User: The target is an Immunity protein 63 domain-containing protein from Alphaproteobacteria.

Target sequence: MTESEQPTKADLDRSARALLAFLERNLHERLFDYPFGSSYPKNSCESVSLIHTYLLEEKYRLGNVRIIKGTNRRHEHHLWVMADDLIYDLTAHQFPSREPVIGALADKFLLDEYPDWSFETNRDFVDRDEVIALYRAGVIPF

Starting nanobody, numbered sequentially: QVQLVESGGGLVQAGGSLRLSCAASGSISDFYGIGWYRQAPGKQRELVAAISNKGSTDYADSVKGRFTLSRDNAKNTVYLQMNSLKPEDTAVYYCNVLFGGSYWGQGTQVTVSS

Here is the predicted structure of the unmutated complex.
Amino acid sequence: MTESEQPTKADLDRSARALLAFLERNLHERLFDYPFGSSYPKNSCESVSLIHTYLLEEKYRLGNVRIIKGTNRRHEHHLWVMADDLIYDLTAHQFPSREPVIGALADKFLLDEYPDWSFETNRDFVDRDEVIALYRAGVIPF
Amino acid sequence: QVQLVESGGGLVQAGGSLRLSCAASGSISDFYGIGWYRQAPGKQRELVAAISNKGSTDYADSVKGRFTLSRDNAKNTVYLQMNSLKPEDTAVYYCNVLFGGSYWGQGTQVTVSS
Repeated sequence: MTESEQPTKADLDRSARALLAFLERNLHERLFDYPFGSSYPKNSCESVSLIHTYLLEEKYRLGNVRIIKGTNRRHEHHLWVMADDLIYDLTAHQFPSREPVIGALADKFLLDEYPDWSFETNRDFVDRDEVIALYRAGVIPF
Repeated sequence: QVQLVESGGGLVQAGGSLRLSCAASGSISDFYGIGWYRQAPGKQRELVAAISNKGSTDYADSVKGRFTLSRDNAKNTVYLQMNSLKPEDTAVYYCNVLFGGSYWGQGTQVTVSS
């Protein structure tokens, strides 16, 4: 079902919020042990971006999900997700005065602080099959 | 402020080539990246290729190895070289800025006949 099954922005945002709530709950419930998950939202941008990407691809069959790897002036990296032209950053609140970014068309902080960016294509950091199994088992909501 | 105009589309037989142009009325260096998107009838618009303001490129798996991005800063233009075209590449192609909001033009039609 290709023509009538495309997700809306509202669908994508709702899924992102479900994942966000799970990531916060997982700090205490420890249902999914992913790299740097115990320090979420700090140090976990790569893990979270991969988890989010795998879930977008699995639930919605999207072919337009990209992980962005930005580098700041201190040579530190931050990773976030784009679905088509929508920005998702579920670890943005690691930064002072920031909230998670859910479905934004633009984000001035990311543009200003991480201007040296590339597409991240390495997906080895988090096992896709594990994420999908937990999603299908109802452990990771999306 | 910045207007992006797509050109270079057309009708081509499978296996053929086209070069699309994305010309900016302002300086491209004011944007962190330019993406080429395509939208076939009844399908969602998808990012097929992108280039950062420093020249880093990435491609959708469906076009990798066949499409090549380049930019000419002197002309404020980004080019999409499309080789080995297939009927499934048929779509309206759009260029737009990345991370700076959405400014969709009319696009340029690419039609690949078998």

Reply: Every structure and binding effect here is a computed prediction, not a measurement.

User: Briefly, for the first trial: G100Y and predicted binding?

Reply: Improves it. Gly100, in the binder's CDR3, only grazes target Leu105 and Ala106. Tyrosine also reaches Leu111, though just as lightly. The clearer changes are elsewhere: binder Ser52 and Ser56 gain hydrogen bonds to the backbone of target Trp117 and Phe119, and binder Leu98 meets target Met82. Replacing a flexible glycine may help the whole binder settle. This becomes the working design.

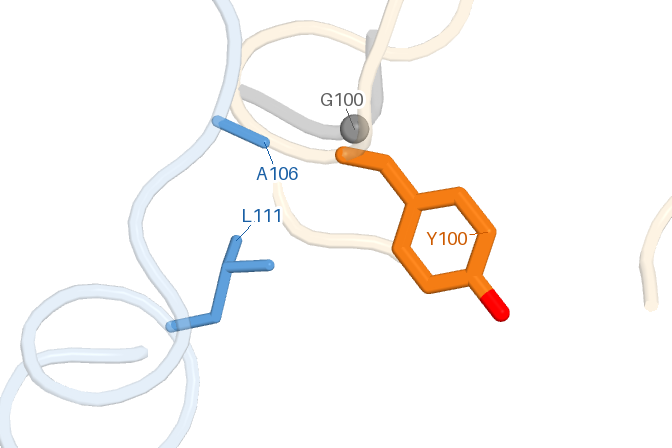
G100Y near target Ala106 and Leu111, with the old side chain in gray, the new one in orange and target residues in blue. Throughout, dashed lines are the polar contacts of just the one model drawn; only those that persist from model to model count as bonds in the text.

User: Weaker or stronger: the binder with D58W?

Reply: Weaker, in the prediction. Asp58 in CDR2 lies against target Phe119 and forms a salt bridge with Arg66. Tryptophan touches both and adds Asn64, but cannot pair with the arginine's charge. Binder Phe99 also loses a backbone hydrogen bond with target Asp107. The extra surface apparently does not repay these losses, so Asp58 stays.

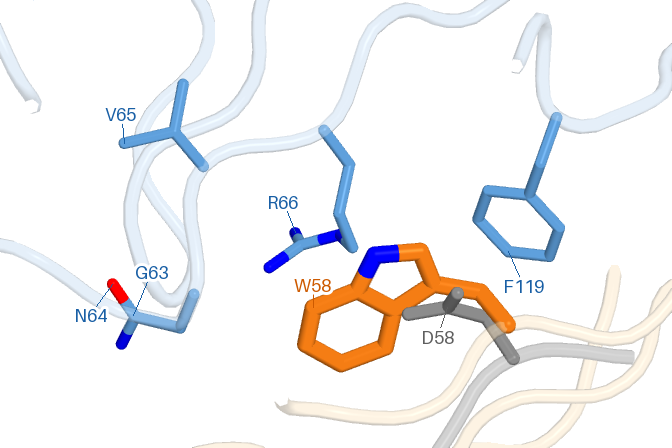
D58W with target Gly63, Asn64, Val65, Arg66 and Phe119.

User: Should I expect Y100W to leave binding intact, or change it?

Reply: Expect a change for the worse. Tryptophan presses more firmly against target Leu111, but gives up tyrosine's light contact with Leu105 and Ala106. Binder Asp58 also parts from target Arg66, and binder Leu98 from Met82. The larger ring may improve one contact at the expense of the overall fit. The working design keeps Tyr100.

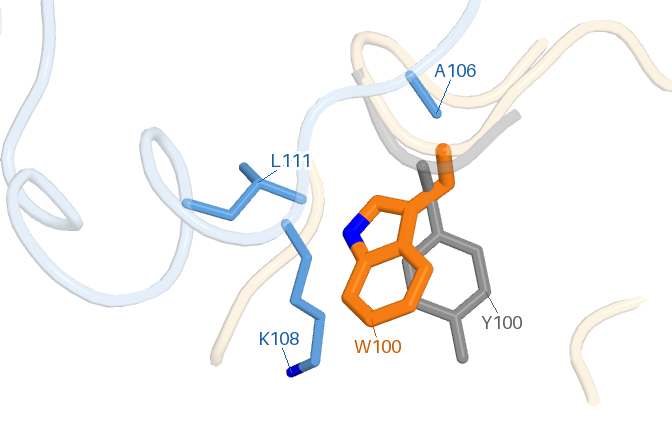
Y100W beside target Ala106, Lys108 and Leu111.

User: What's the likely effect of S52T?

Reply: Likely a large loss in predicted binding. Ser52 in CDR2 rests against target Trp117 and hydrogen-bonds to its backbone. With threonine, the binder cannot be placed reliably, so there are no new contacts to examine. Threonine keeps the hydroxyl and adds just a methyl group, and the contacts do not explain why this design takes it so badly. The mutation is set aside.

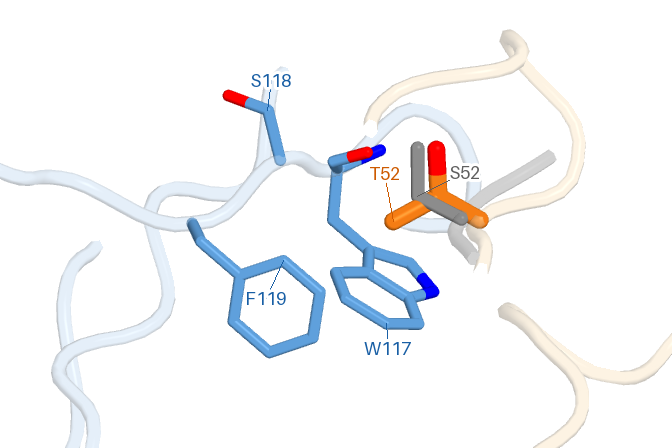
S52T laid onto the earlier design's pose, with target Trp117, Ser118 and Phe119.

User: Is S56Y expected to be affinity-enhancing or affinity-reducing?

Reply: Expected to be strongly reducing. Ser56, also in CDR2, touches target Ser118 and hydrogen-bonds to the backbone of Phe119. The tyrosine variant has no dependable docking position. A short side chain holds its hydroxyl close to the target strand, whereas tyrosine would put it at the far end of a bulky ring, probably out of place. Ser56 remains.

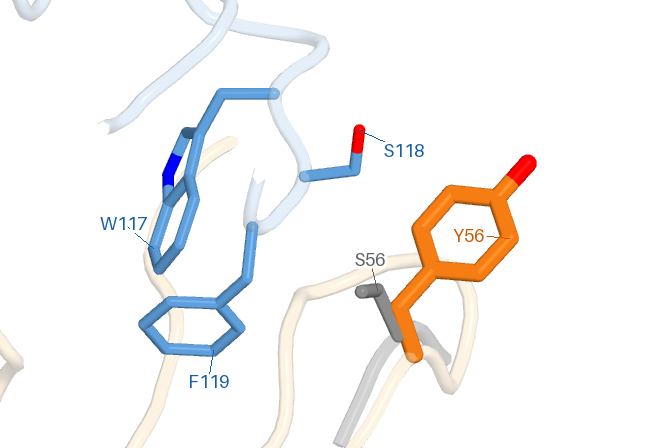
S56Y superimposed on the earlier design's pose, near target Trp117, Ser118 and Phe119.

User: Does A50V + K54F + Y59M make this binder stickier to the target?

Reply: No, it is predicted to be far less sticky. All three positions are in CDR2. Ala50 sits against target Phe119, Lys54 lies along Asp116 and Trp117, and the backbone of Tyr59 hydrogen-bonds to Arg66. The variant yields no trustworthy complex. Valine could crowd Phe119, and phenylalanine could suit the acidic Asp116 poorly, but no single mutation can be blamed. None is kept.

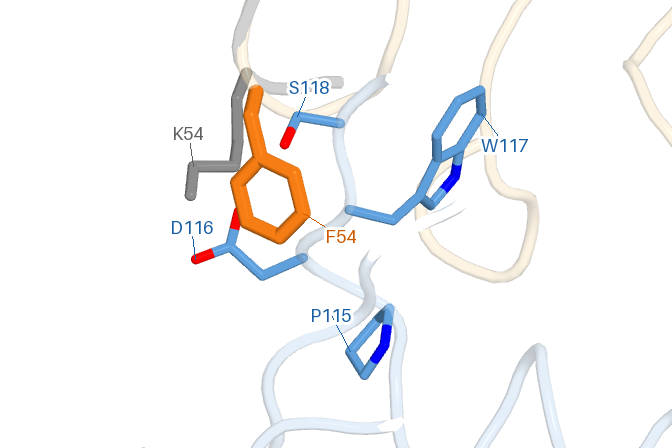
K54F in the variant laid onto the earlier design's pose, with target Pro115, Asp116, Trp117 and Ser118.

User: Briefly: K54R and predicted binding?

Reply: Impairs it. Lysine touches both Asp116 and Trp117 of the target, while arginine retains only Asp116. Binder Ser56 also loses its hydrogen bond to the backbone of target Phe119. The positive charge is preserved, so arginine's broader tip may be disturbing how CDR2 lies along the strand. The working design is unchanged.

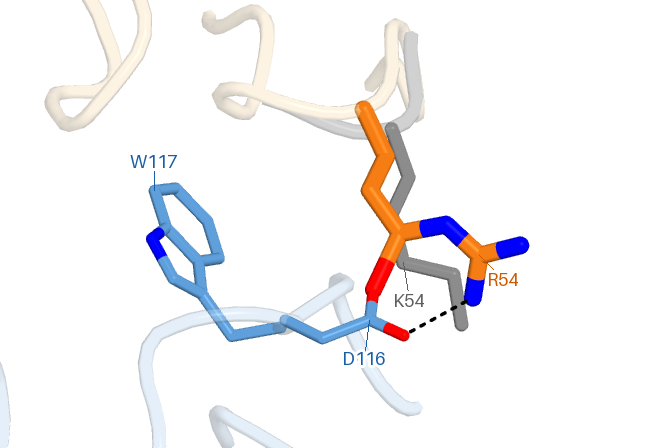
K54R next to target Asp116 and Trp117.

User: Weaker or stronger: the binder with Y32F?

Reply: Neither, by the prediction. Tyr32 in CDR1 leans on Leu111, in a target helix, and phenylalanine only brushes it. Framework Gln44 also loses contact with target Gln6. The hydroxyl appears to contribute little in this design, but removing it gains nothing, so Tyr32 stays.

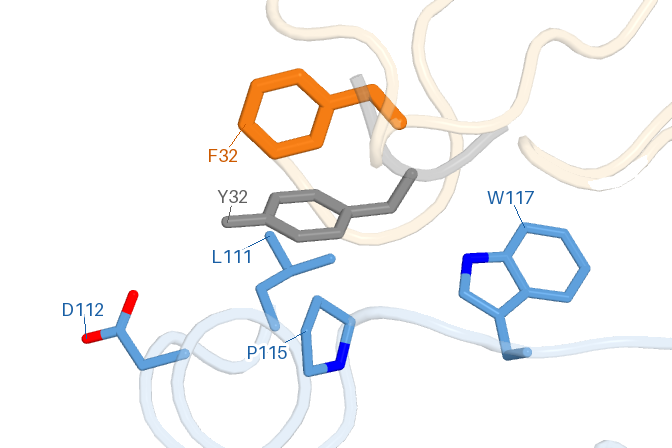
Y32F among target Leu111, Asp112, Pro115 and Trp117.

User: Should I expect G33I to leave binding intact, or change it?

Reply: Expect a large change for the better. Gly33 in CDR1 scarcely reaches target Trp117, whereas isoleucine nestles against both Trp117 and Phe119. A branched hydrophobic side chain plausibly fills space that glycine leaves empty beside these rings.

The binder also shifts. Its Phe99 leaves target Ile68, Trp80 and Met82, while the framework engages: Tyr37 touches target Asp84, Arg45 forms a salt bridge with that aspartate, and Leu47 meets target Asn64. The gain may owe something to this rearrangement too. Ile33 joins the working design.

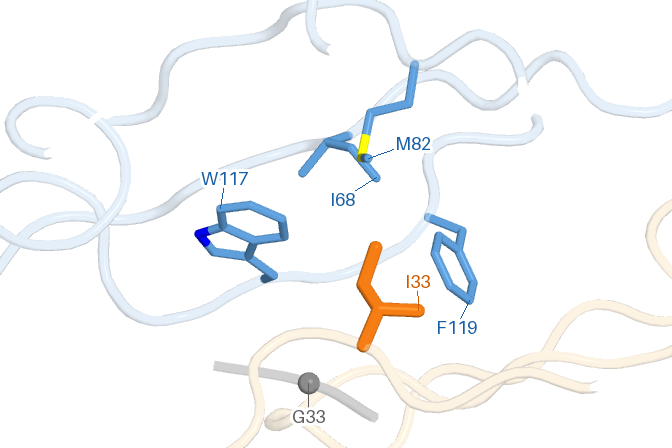
G33I with target Ile68, Met82, Trp117 and Phe119.

User: What's the likely effect of N53M?

Reply: Likely a large loss in computed binding. Asn53 in CDR2 hydrogen-bonds to the backbone of target Pro115 and Trp117. Methionine has no amide to make those bonds, which may be why no reliable binding position emerges. Asn53 is retained.

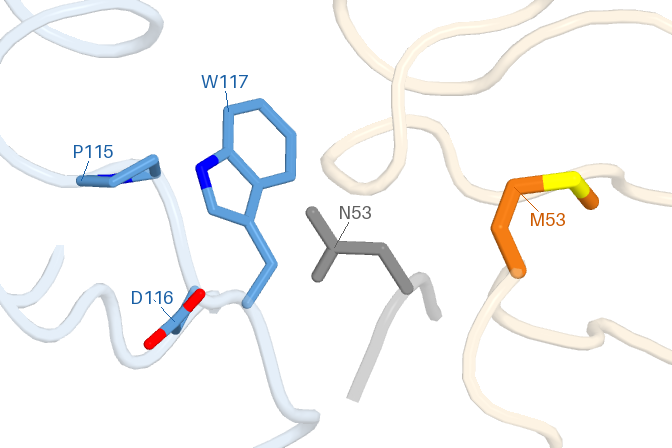
N53M laid onto the earlier design's pose, beside target Pro115, Asp116 and Trp117.

User: Is S52T + K54G + T57I expected to be affinity-enhancing or affinity-reducing?

Reply: Expected to be enhancing. In CDR2, Thr52 keeps serine's hydrogen bond to the target Trp117 backbone and its contacts with Trp117 and Phe119, and adds Ser118. Gly54 gives up lysine's contacts with Asp116 and Trp117 but preserves the backbone-to-backbone hydrogen bond with Trp117. Ile57, like the threonine before it, only skims Phe119.

The credit cannot be divided among them. S52T alone fared very badly earlier, so its effect seems to depend on its surroundings, which now include Ile33, Gly54 and the shifted pose. All three enter the working design.

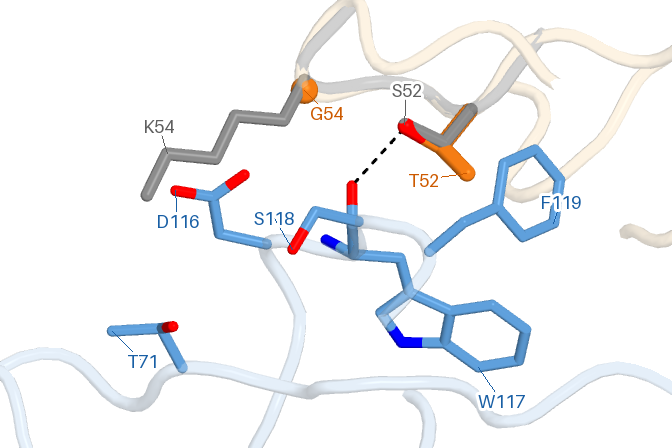
S52T and K54G with target Thr71, Asp116, Trp117, Ser118 and Phe119.

User: Does N53Y make this binder stickier?

Reply: No, far less sticky in the model. Tyrosine loses asparagine's hydrogen bonds to the backbone of target Pro115 and Trp117, and finds no lasting contact of its own. Binder Gly54 loses its backbone bond with Trp117, and framework Arg45 and Leu47 lose theirs to target Asn64. This suggests that Asn53 steadies much more than its immediate neighbourhood, and it stays.

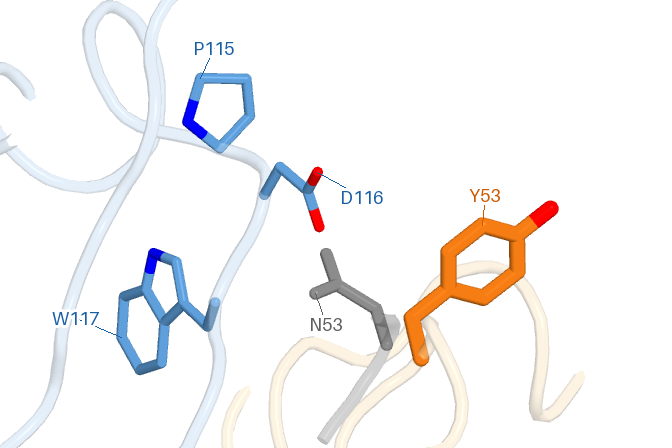
N53Y near target Pro115, Asp116 and Trp117.

User: Briefly: S102P and predicted binding?

Reply: Impairs it greatly. Ser102 in CDR3 hydrogen-bonds to target Asp85 and touches Leu105, both in loops. Proline holds no steady contact, and the binder moves. Its Leu98 picks up target Asp85 and its Phe99 picks up Ile87 and Leu105, but the framework loses the Tyr37 contact with Asp84 and the backbone bonds to Asn64. Proline cannot donate a hydrogen bond and constrains the loop, either of which could be responsible. Ser102 is kept.

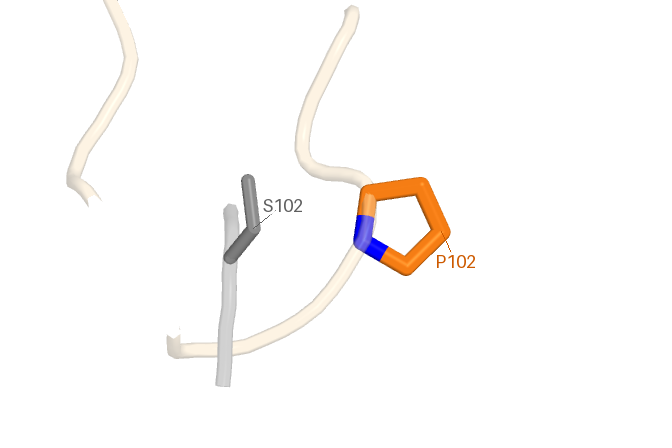
S102P with the old binder laid onto the new pose and no target residue close enough to draw.

User: Weaker or stronger: the binder with G54S?

Reply: Neither, as modelled. Serine keeps glycine's backbone-to-backbone hydrogen bond with target Trp117 and adds a side-chain bond to that same backbone. The addition brings no clear benefit, perhaps because it merely replaces a bond to water. The working design keeps Gly54.

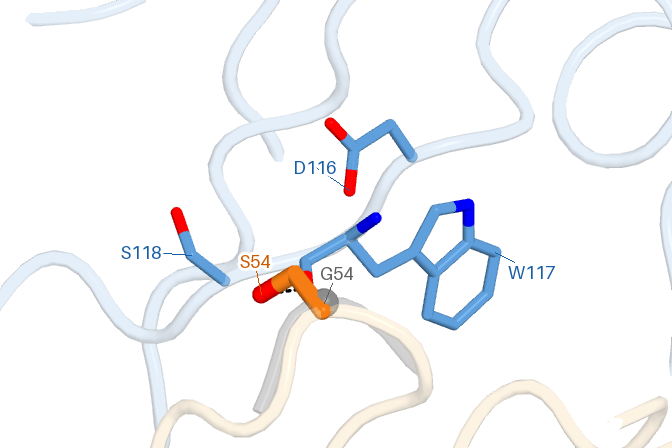
G54S alongside target Asp116, Trp117 and Ser118.

User: Should I expect T52P to leave binding intact, or change it?

Reply: Expect it to stay about intact. Proline loses threonine's hydrogen bond to the target Trp117 backbone but still fits against Trp117, Ser118 and Phe119. Binder Tyr37, Leu47 and Ser56 lose contact with target Asp84, Arg66 and Ser118, respectively, at no evident cost. In this design, a compact fit at position 52 seems to matter more than the hydroxyl. Thr52 remains.

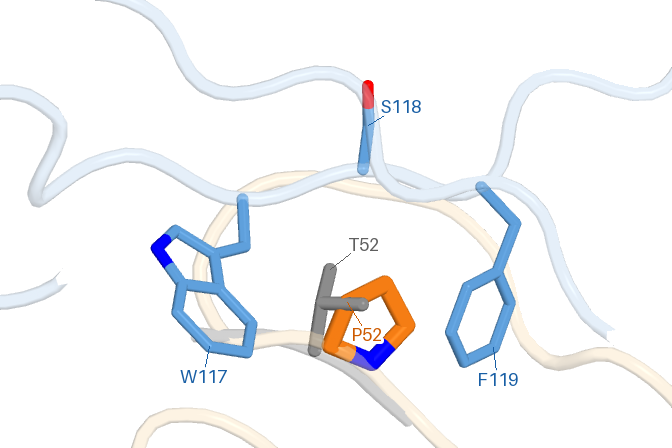
T52P against target Trp117, Ser118 and Phe119.

User: What's the likely effect of N53H?

Reply: Likely a loss in predicted binding. Histidine only grazes target Pro115, Asp116 and Trp117, without asparagine's hydrogen bonds. The backbone bonds from binder Gly54 to Trp117, and from Arg45 and Leu47 to Asn64, disappear too. The setback is milder than with methionine or tyrosine, but polarity alone appears insufficient without the amide's geometry. Asn53 stays.

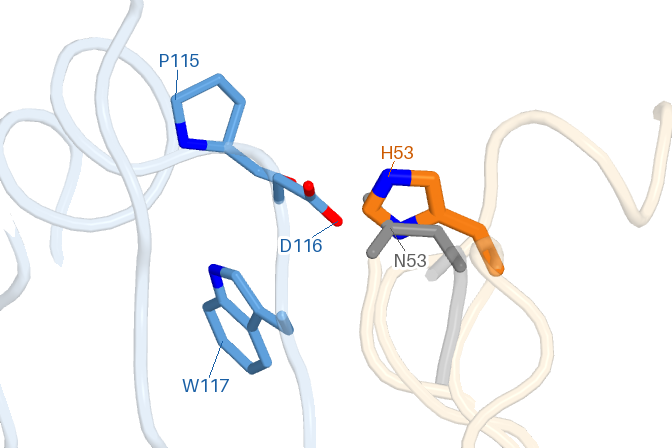
N53H beside target Pro115, Asp116 and Trp117.

User: Is I51L expected to be affinity-enhancing or affinity-reducing?

Reply: Expected to be neither. At this CDR2 position, both isomers make only glancing contact with target Phe119. Binder Ser56 gains a contact with that ring while Ile33 loses one. A conservative swap at the margin of the interface seems to matter little, and Ile51 is retained.

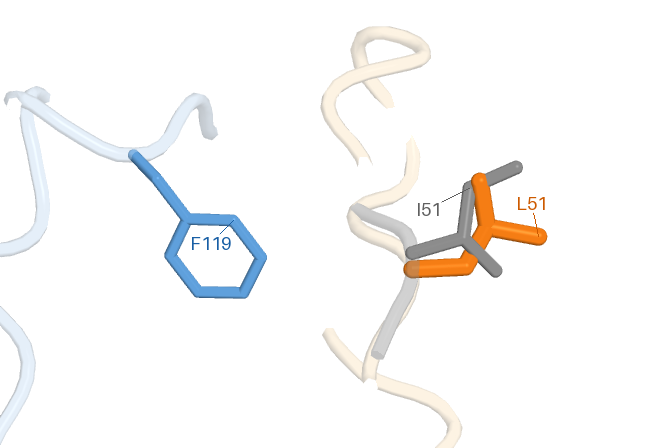
I51L near target Phe119.

User: Does S56T make this binder stickier?

Reply: No, it is predicted to be about equally sticky. Threonine preserves serine's contact with target Ser118 and its hydrogen bond to the Phe119 backbone, and now also rests against Phe119. Framework Trp104 meanwhile loses its packing against target Asp85. Unlike tyrosine, threonine keeps the hydroxyl on a short side chain, which probably explains the tolerance. The working design keeps Ser56.

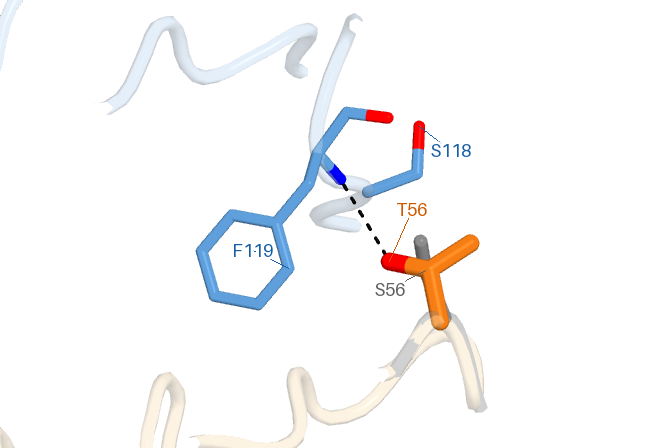
S56T with target Ser118 and Phe119.

User: Which design is best overall?

Reply: The working design with G33I + S52T + K54G + T57I + G100Y. It is predicted to bind far better than the starting nanobody, and its interface is modelled with confidence.

Final sequence: QVQLVESGGGLVQAGGSLRLSCAASGSISDFYIIGWYRQAPGKQRELVAAITNGGSIDYADSVKGRFTLSRDNAKNTVYLQMNSLKPEDTAVYYCNVLFYGSYWGQGTQVTVSS

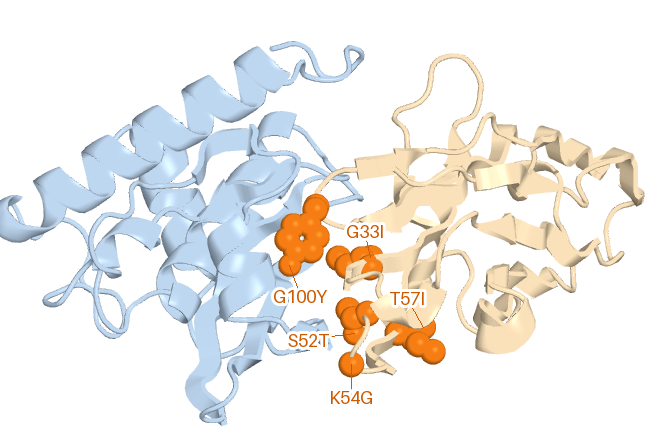
The whole final complex, with the target in pale blue, the binder in pale orange and side chains that differ from the start as orange spheres.

User: What does this target want from a binder?

Reply: The predictions favor a close fit to the target strand from Asp116 to Phe119, covering its aromatic rings and hydrogen-bonding to its backbone. A branched hydrophobic residue at binder position 33 suits Trp117 and Phe119, helped by Leu98 against Met82, Leu111 and Trp117. Along the backbone, they favor asparagine at 53 and a short hydroxyl side chain at 56. Glycine or serine serves at 54, and position 52 takes a compact residue, though the choice depends on the rest of the design.

Beside the target helix, they favor an aromatic ring at 32 and tyrosine at 100, which in the final model touches Leu111 and hydrogen-bonds to Asp112. The acidic target loop is met by polar partners: binder Arg45 for Asp84, and Ser102 and Trp104 for Asp85.

They argue against replacing Asn53, against proline at 102, and against extra bulk such as arginine at 54, tyrosine at 56 or tryptophan at 58 or 100. Added hydrophobic surface is favored where it appears to fill a gap while leaving the hydrogen bonds to the strand in place.